User: How does this nanobody sit on its target, the PTS sugar transporter subunit IIA from Bacillota?

Target: MLSDYFTENSVNLDVPANSPEEAIECAGRILVKEHKVAKPYVESMIENYHKLGSYIVIAPNIAMPHAAPGDYVYTPCVSFVRLSSPICFNHPTNDPVRFVFAVGARTGLAHLSMLKDLSKFLMNSENIETLSEIHSNSEFISLLKKGGKENEGD

Starting binder: QVKLEESGGGSVQAGGSLRLSCAASGHSFYILDAGWFRQVPGKEREGVARINSLNGNTWYADSVRDRFTISQDNAKNTVYLQMNSLKLEDTAIYYCTLIVLDLDGDGKEYRVWGQGTQVTVSS

Predicted complex (target, then binder):
Amino acid sequence: MLSDYFTENSVNLDVPANSPEEAIECAGRILVKEHKVAKPYVESMIENYHKLGSYIVIAPNIAMPHAAPGDYVYTPCVSFVRLSSPICFNHPTNDPVRFVFAVGARTGLAHLSMLKDLSKFLMNSENIETLSEIHSNSEFISLLKKGGKENEGD
Amino acid sequence: QVKLEESGGGSVQAGGSLRLSCAASGHSFYILDAGWFRQVPGKEREGVARINSLNGNTWYADSVRDRFTISQDNAKNTVYLQMNSLKLEDTAIYYCTLIVLDLDGDGKEYRVWGQGTQVTVSS
């Protein structure tokens, strides 16, 4: 279940950032503060964005930064940041980005599974509209539980 | 470690069609993103089409929109570019590129490029 990766501590709403690198860092710092990843993982996510480009902007307004699975990730984890102002990640159609989901996994199979689960949730336009309107971290957690149930039947 | 084999290029008259194929081979990988770029000698390489393999979303350059279609067959690890209504301006070397996730080796994501295949459109 996607909701199993989040607590209220995994979420920051209305975060200022002036660049893709700052946005990725904000999302990555949540994972560091929760002791889910080592500090170098944040730099690895930024480096991955520089090397591989905007494919991490997987849907309109949404980036899913991540790095290679491995030893910097202590526990499979996801964080969510809603940016106070959208910023461009140089994606030809999905920019600007307002919603950032940083992902950490220990193995390639776990990594792929987490990316697929997030992608399913984020392709639902009602979920995306609600992300703009939530006012608390507990509302975000409630959305994940509802959205996960709606997508499991497929 | 993943290797790409491009095929389907060649010569065709204007108005004709070609289908490019890009078959990926390797051990235990997943294609995260796929695209086709093209290059006319003396010019910079330009993006033609992309597909996000996680959700199927596509993008096309304005010059090829409604004429070209990118698609993917996950069972065969193959990406296609169907090129219809070809124009003289479509003459170029076409390159397949993938971002792959290695599922068991070092677990890394890599960009891989094909060798390029020539497409020549004549009047």
């Amino acid at each position: 279940m996607l909701s199993d990766y989040f607590t209220e501590n995994s979420v920051n709403l209305d975060v200022p950032a002036n660049s893709p690198e700052e946005a990725i860092e904000c999302a990555g710092r949540i994972l560091v503060k929760e002791h889910k990843v080592a500090k170098p993982y944040v730099e690895s996510m930024i480096e991955n964005y520089h090397k591989l480009g905007s494919y991490i902007v997987i849907a309109p307004n949404i980036a899913m930064p991540h790095a290679a699975p491995g030893d910097y990730v202590y526990t499979p984890c996801v964080s969510f940041v809603r940016l106070s102002s959208p910023i461009c990640f140089n994606h030809p159609t999905n920019d600007p980005v307002r919603f950032v989901f940083a992902v950490g996994a220990r193995t390639g199979l776990a990594h792929l599974s987490m990316l697929k689960d997030l992608s399913k949730f984020l392709m639902n336009s009602e979920n995306i509209e609600t992300l703009s309107e939530i006012h608390s971290n507990s509302e975000f957690i409630s959305l994940l539980k509802k959205g996960g149930k709606e997508n499991e039947g497929d | 470690q993943v290797k790409l084999e491009e095929s389907g290029g060649g010569s065709v008259q204007a108005g004709g069609s070609l289908r490019l194929s890009c078959a990926a081979s390797g051990h235990s990988f997943y294609i995260l993103d796929a695209g086709w770029f093209r290059q006319v000698p003396g010019k910079e390489r330009e993006g033609v089409a992309r597909i996000n393999s996680l959700n199927g979303n596509t993008w096309y350059a304005d010059s090829v929109r409604d004429r070209f279609t990118i698609s993917q067959d996950n069972a065969k690890n193959t990406v296609y570019l169907q090129m219809n209504s070809l124009k003289l301006e479509d003459t170029a070397i076409y390159y397949c590129t993938l971002i792959v996730l290695d599922l068991d080796g070092d677990g890394k994501e890599y960009r891989v490029w094909g060798q390029g295949t020539q497409v020549t459109v004549s009047s």

Expert: With each chain numbered sequentially, binder Y30, L54, L101 and L103 cover a target helix running through L112 and L115. Binder L32, D33 and I99 surround target Y55, while binder N55 and E109 supply hydrogen bonds. All structures and outcomes here are computed, not measured, so real binding may differ. Each step is compared with the best design so far, the reference.

User: What do L54Y and L101T do? Binder L54 rests on target L115, and L101 on H111 and L112.

Expert: They bring a large predicted loss, with no reliable pose. Added bulk or lost hydrophobic surface could be responsible.

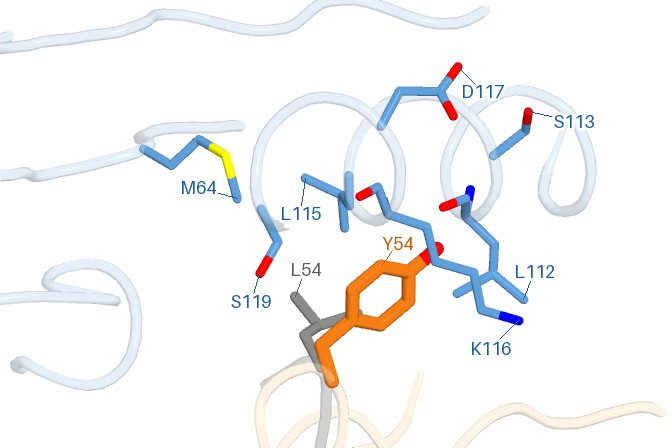
L54Y overlaid on the reference pose near target L115, with the old side chain gray, the new orange and the target blue. In every panel, a dashed line is a polar contact in that particular model; the description keeps to bonds found in a majority of the models.

User: And L32K with L101N, replacing leucines against target Y55 and H111/L112, respectively?

Expert: The pair underperforms badly in silico and cannot be placed confidently. Polar groups may suit these packing sites poorly.

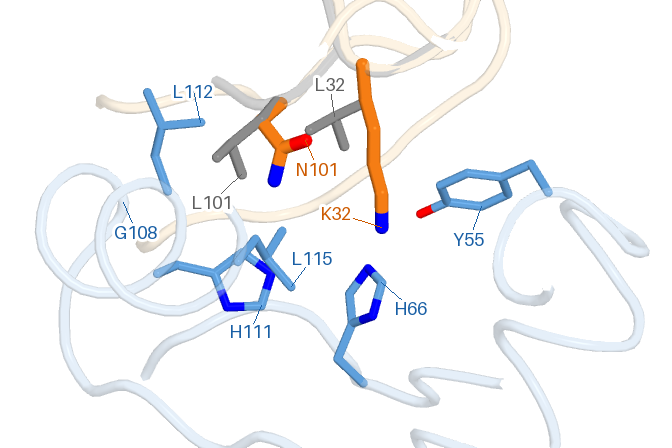
L32K and L101N overlaid on the reference pose near target Y55, H111 and L112.

User: What about L32F and Y110M? Binder L32 meets target Y55, while Y110 grazes target L52.

Expert: This comes out far behind in the prediction. Without a dependable pose, contacts cannot explain why.

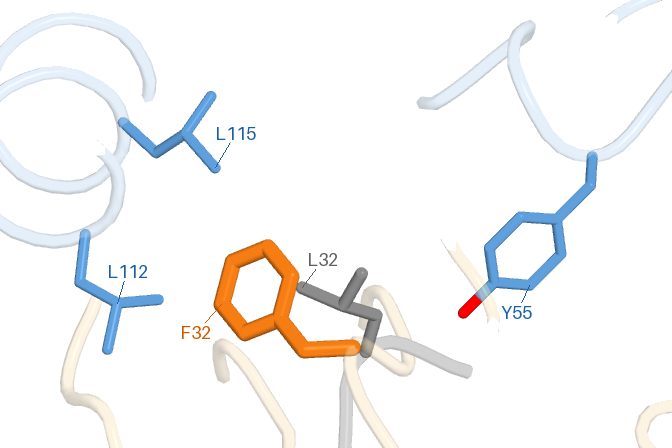
L32F near target Y55, L112 and L115.

User: Suppose L101F comes alone, where leucine touches target H111 and L112?

Expert: It is expected to hurt greatly, leaving the pose uncertain. The ring may be too bulky for this version of the interface.

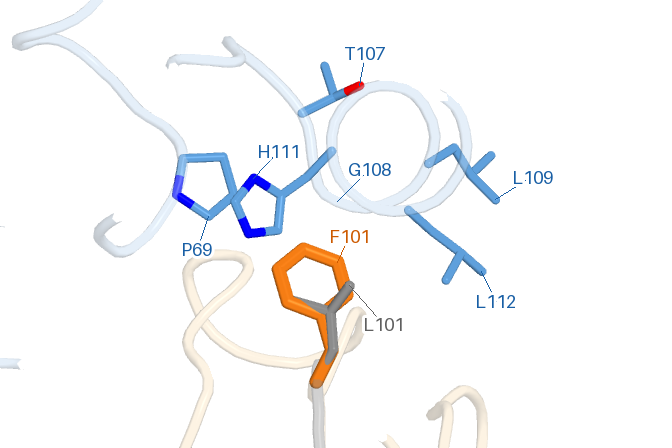
L101F overlaid on the reference pose near target G108, H111 and L112.

User: How about Y30F and D106S? Binder Y30 lies against target L112 and K116, and D106 brushes P69.

Expert: The predicted loss is large, and no trustworthy pose emerges. A hydroxyl and a charge disappear together, so either might matter.

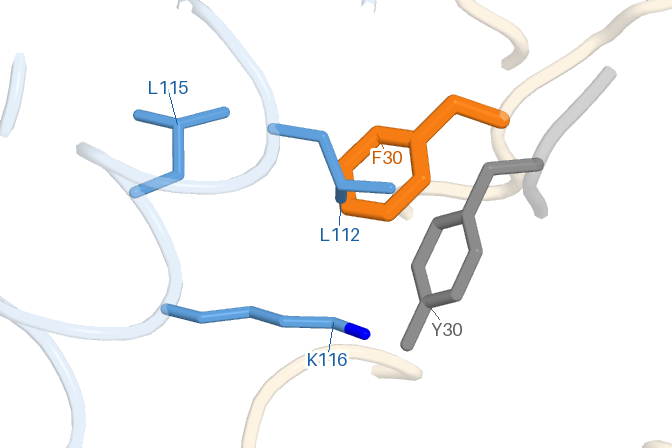
Y30F overlaid on the reference pose near target L112 and K116.

User: What of D33E and E109Y? Binder D33 contacts target Y55, and E109 hydrogen-bonds to target N48, Y55, H66 and H111.

Expert: They come out ahead in the prediction, and both enter the reference. E33 still meets Y55. Y109 lies against target H66, A67, A68 and H111, hydrogen-bonding to the last, while binder L101 loses its H111 contact. Aromatic packing may offset the lost bonds, though E33 could also contribute.

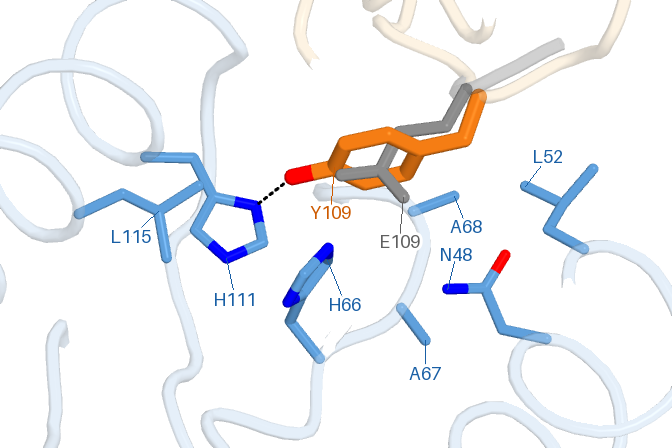
E109Y among target H66, A67, A68 and H111.

User: And N55Q with L103K? Binder N55 bonds to target I58's backbone and touches M123; L103 covers target G108 and L109.

Expert: In silico, they underperform severely, with no convincing pose. A longer amide might miss the backbone, or lysine might suit the nonpolar patch poorly.

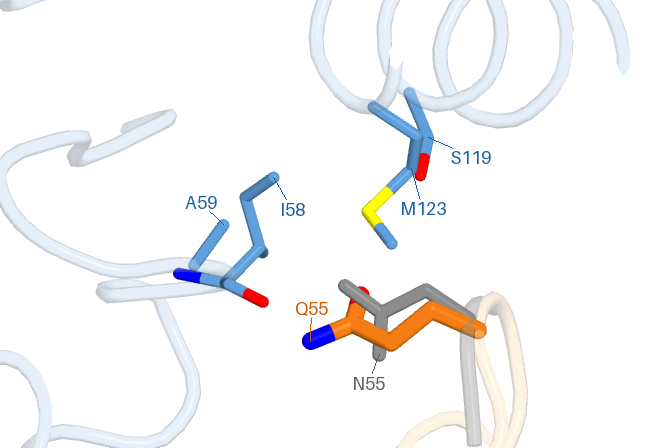
N55Q overlaid on the reference pose near target I58 and M123.

User: What happens with Y30F and Y109E? These tyrosines contact target L112/K116 and the H66/H111 site, respectively.

Expert: The prediction puts this far behind, without a reliable pose. Y30F has now featured in two losses, but never alone, so its role remains uncertain.

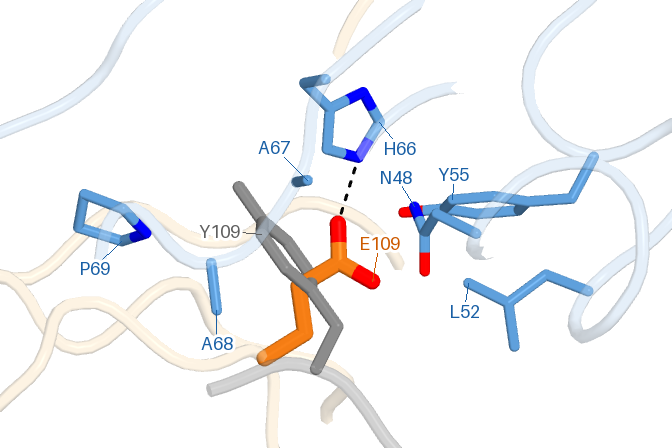
Y109E near target N48, Y55 and H66.

User: Binder N52 only skims target Y55 and I58. What does N52G do?

Expert: It is expected to hurt. Glycine makes no lasting contact, although binder L32 gains packing on target Y55. Asparagine may help shape CDR2, which glycine would loosen.

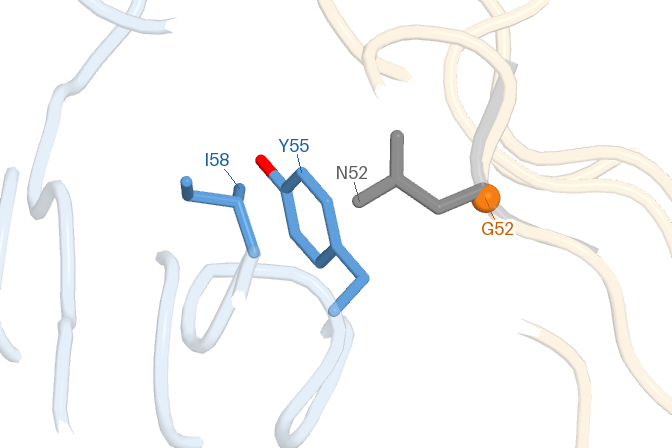
N52G beside target Y55 and I58.

User: And N57Q, where asparagine lightly touches target I58, P60, N94 and M123?

Expert: The prediction is about level, so the reference stays. Q57 meets target A59, binder R50 reaches target P92, and binder N52 bonds to target I58's backbone. Extra contacts need not mean a better design.

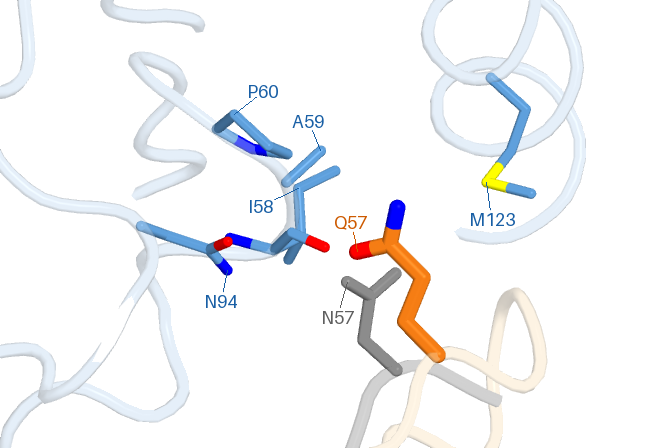
N57Q near target I58, A59 and N94.

User: What about N55T, at the residue bonding to target I58's backbone and touching M123?

Expert: That is a predicted gain, and it carries forward. T55 keeps both interactions and also packs against I58. Threonine's short, branched side chain probably adds nonpolar contact without disturbing the bond.

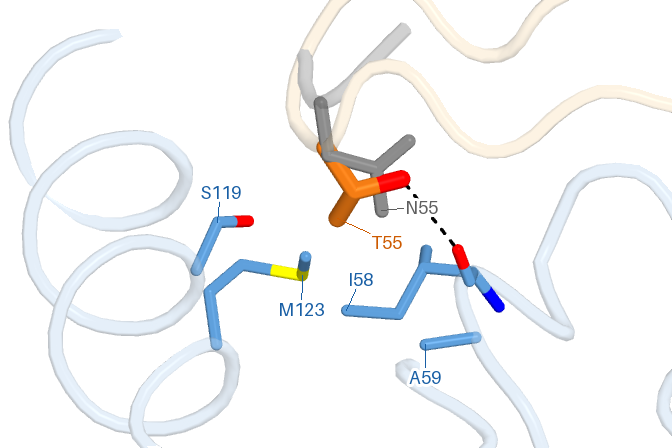
N55T beside target I58 and M123.

User: How do L54E and L101G fare? Binder L54 now contacts target L115 and K116, and L101 contacts L112.

Expert: They are expected to hurt greatly, and placement becomes uncertain. Removing both leucines likely strips hydrophobic cover from the helix.

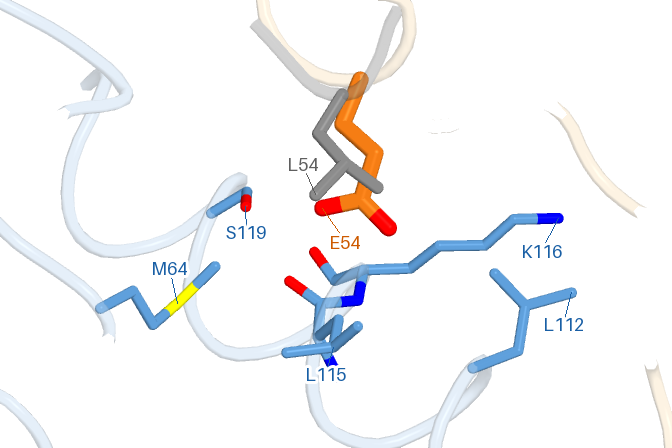
L54E overlaid on the reference pose near target L115 and K116.

User: And T55L with G107I? Binder T55 holds target I58 and M123, while G107 grazes A68 and P69.

Expert: This underperforms heavily in silico. L55 touches target I58, S119 and M123 without the backbone bond, which binder N57 picks up, and I107 meets P69. Binder Y30 and L54 lose target K116, and binder R50 loses its bond to target S54. The added bulk may shift the wider interface.

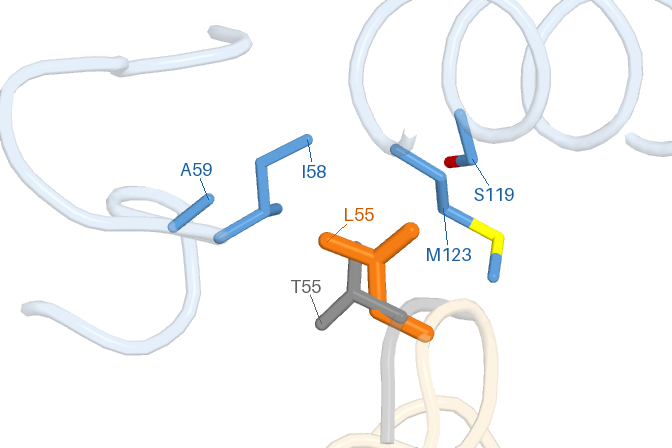
T55L near target I58, S119 and M123.

User: What of K108Y and Y109R? Binder K108 has no stable contact; Y109 occupies the target's H66/H111 site.

Expert: A large predicted loss follows, with no dependable pose. Arginine may fit poorly beside the histidines, but its effect is not isolated.

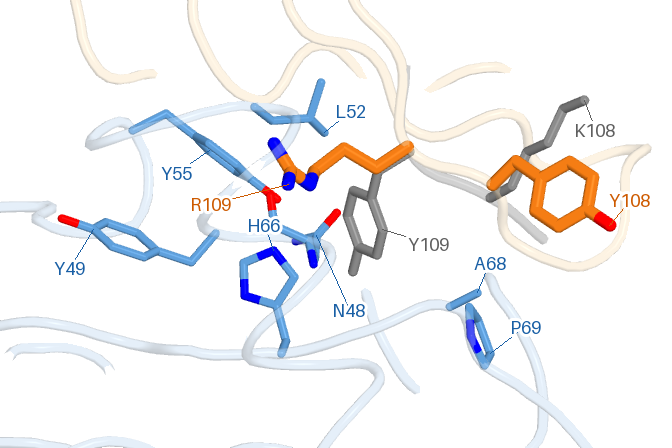
K108Y and Y109R overlaid on the reference pose near target Y55, H66 and A68.

User: Suppose L101F comes with Y110M? Binder L101 rests on target L112, and Y110 brushes L52.

Expert: They roughly tie with the reference in silico and are not kept. F101 reaches target A68, P69 and G108, while M110 still brushes L52. Binder Y30 bonds to G108's backbone, but it and L54 lose target K116. Since L101F alone fared badly earlier, tolerance for the ring seems to depend on the other binder residues.

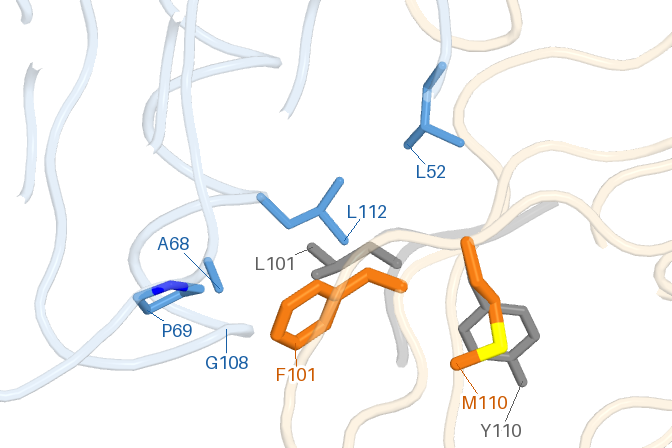
L101F and Y110M near target L52, A68, P69 and G108.

User: What do N57M and I99R do? Binder N57 hydrogen-bonds to target N94, and I99 rests on target L52 and Y55.

Expert: They come out far behind in the prediction, and the binder has no reliable placement. Methionine gives up the amide that bonds to N94, and arginine may bury a charge at a packing site, so either change could be responsible.

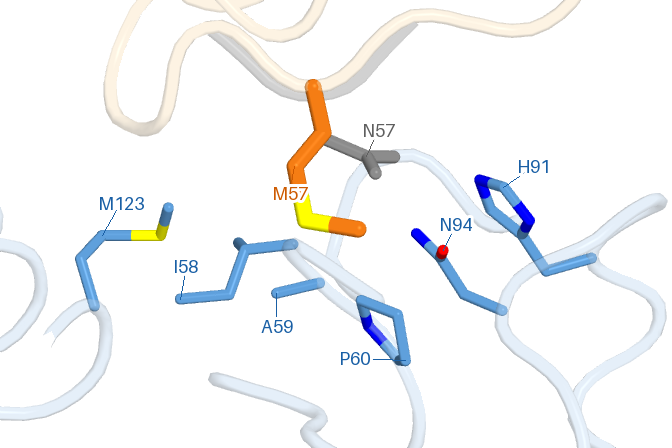
N57M overlaid on the reference pose near target P60 and N94.

User: And G105Q with Y109D? Binder G105 makes no persistent contact, while Y109 lies on target H66 through A68 and bonds to H111.

Expert: The pair outperforms the reference in silico and replaces it. D109 hydrogen-bonds to target Y55 and H66 and packs against Y55, while Q105 finds no steady partner. A short carboxylate may fit these polar groups well, though Q105 could influence loop shape.

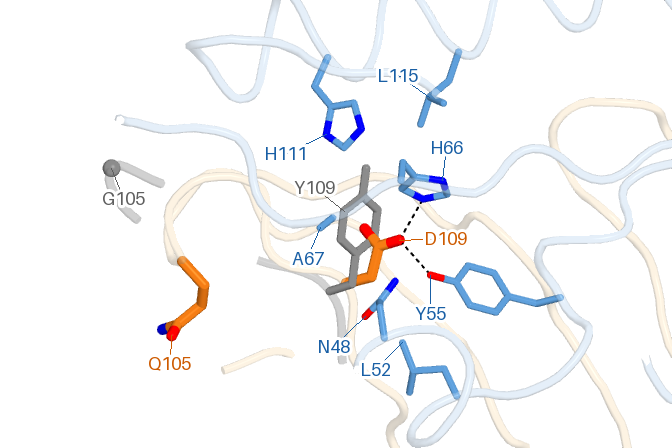
Y109D and G105Q near target Y55, H66 and H111.

User: Which design is best overall?

Expert: The best design carries D33E, N55T, G105Q and E109D and comes out far ahead of the start in the prediction, with a confidently modelled interface. Its sequence is: QVKLEESGGGSVQAGGSLRLSCAASGHSFYILEAGWFRQVPGKEREGVARINSLTGNTWYADSVRDRFTISQDNAKNTVYLQMNSLKLEDTAIYYCTLIVLDLDQDGKDYRVWGQGTQVTVSS

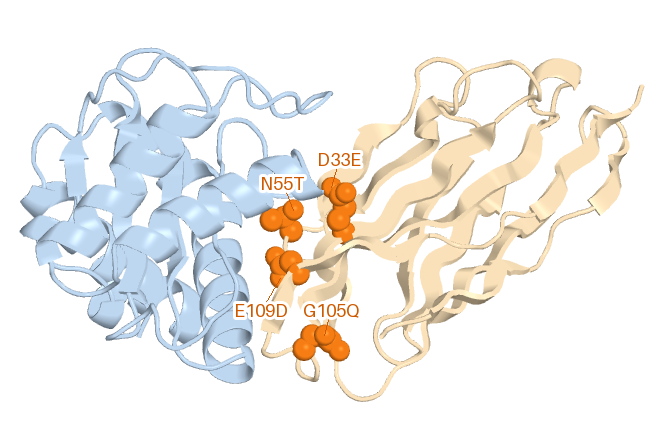
The final complex, with the target pale blue, the binder pale orange and changed side chains as orange spheres.

User: What does this target want from a binder?

Expert: The predictions favor hydrophobic cover from binder Y30, L54, L101 and L103 along the target's L112 helix, with binder E33 and I99 against target Y55. They favor compact hydrogen-bonding residues too: binder T55 at target I58, and D109 at target Y55 and H66. Binder R50, N52, N57 and W59 complete the interface at target S54, I58, N94 and P92, respectively. The predictions disfavor glycine at binder position 52 and, on evidence from paired changes only, longer side chains at 55, arginine at 109, and polar or charged replacements for the packing leucines and I99.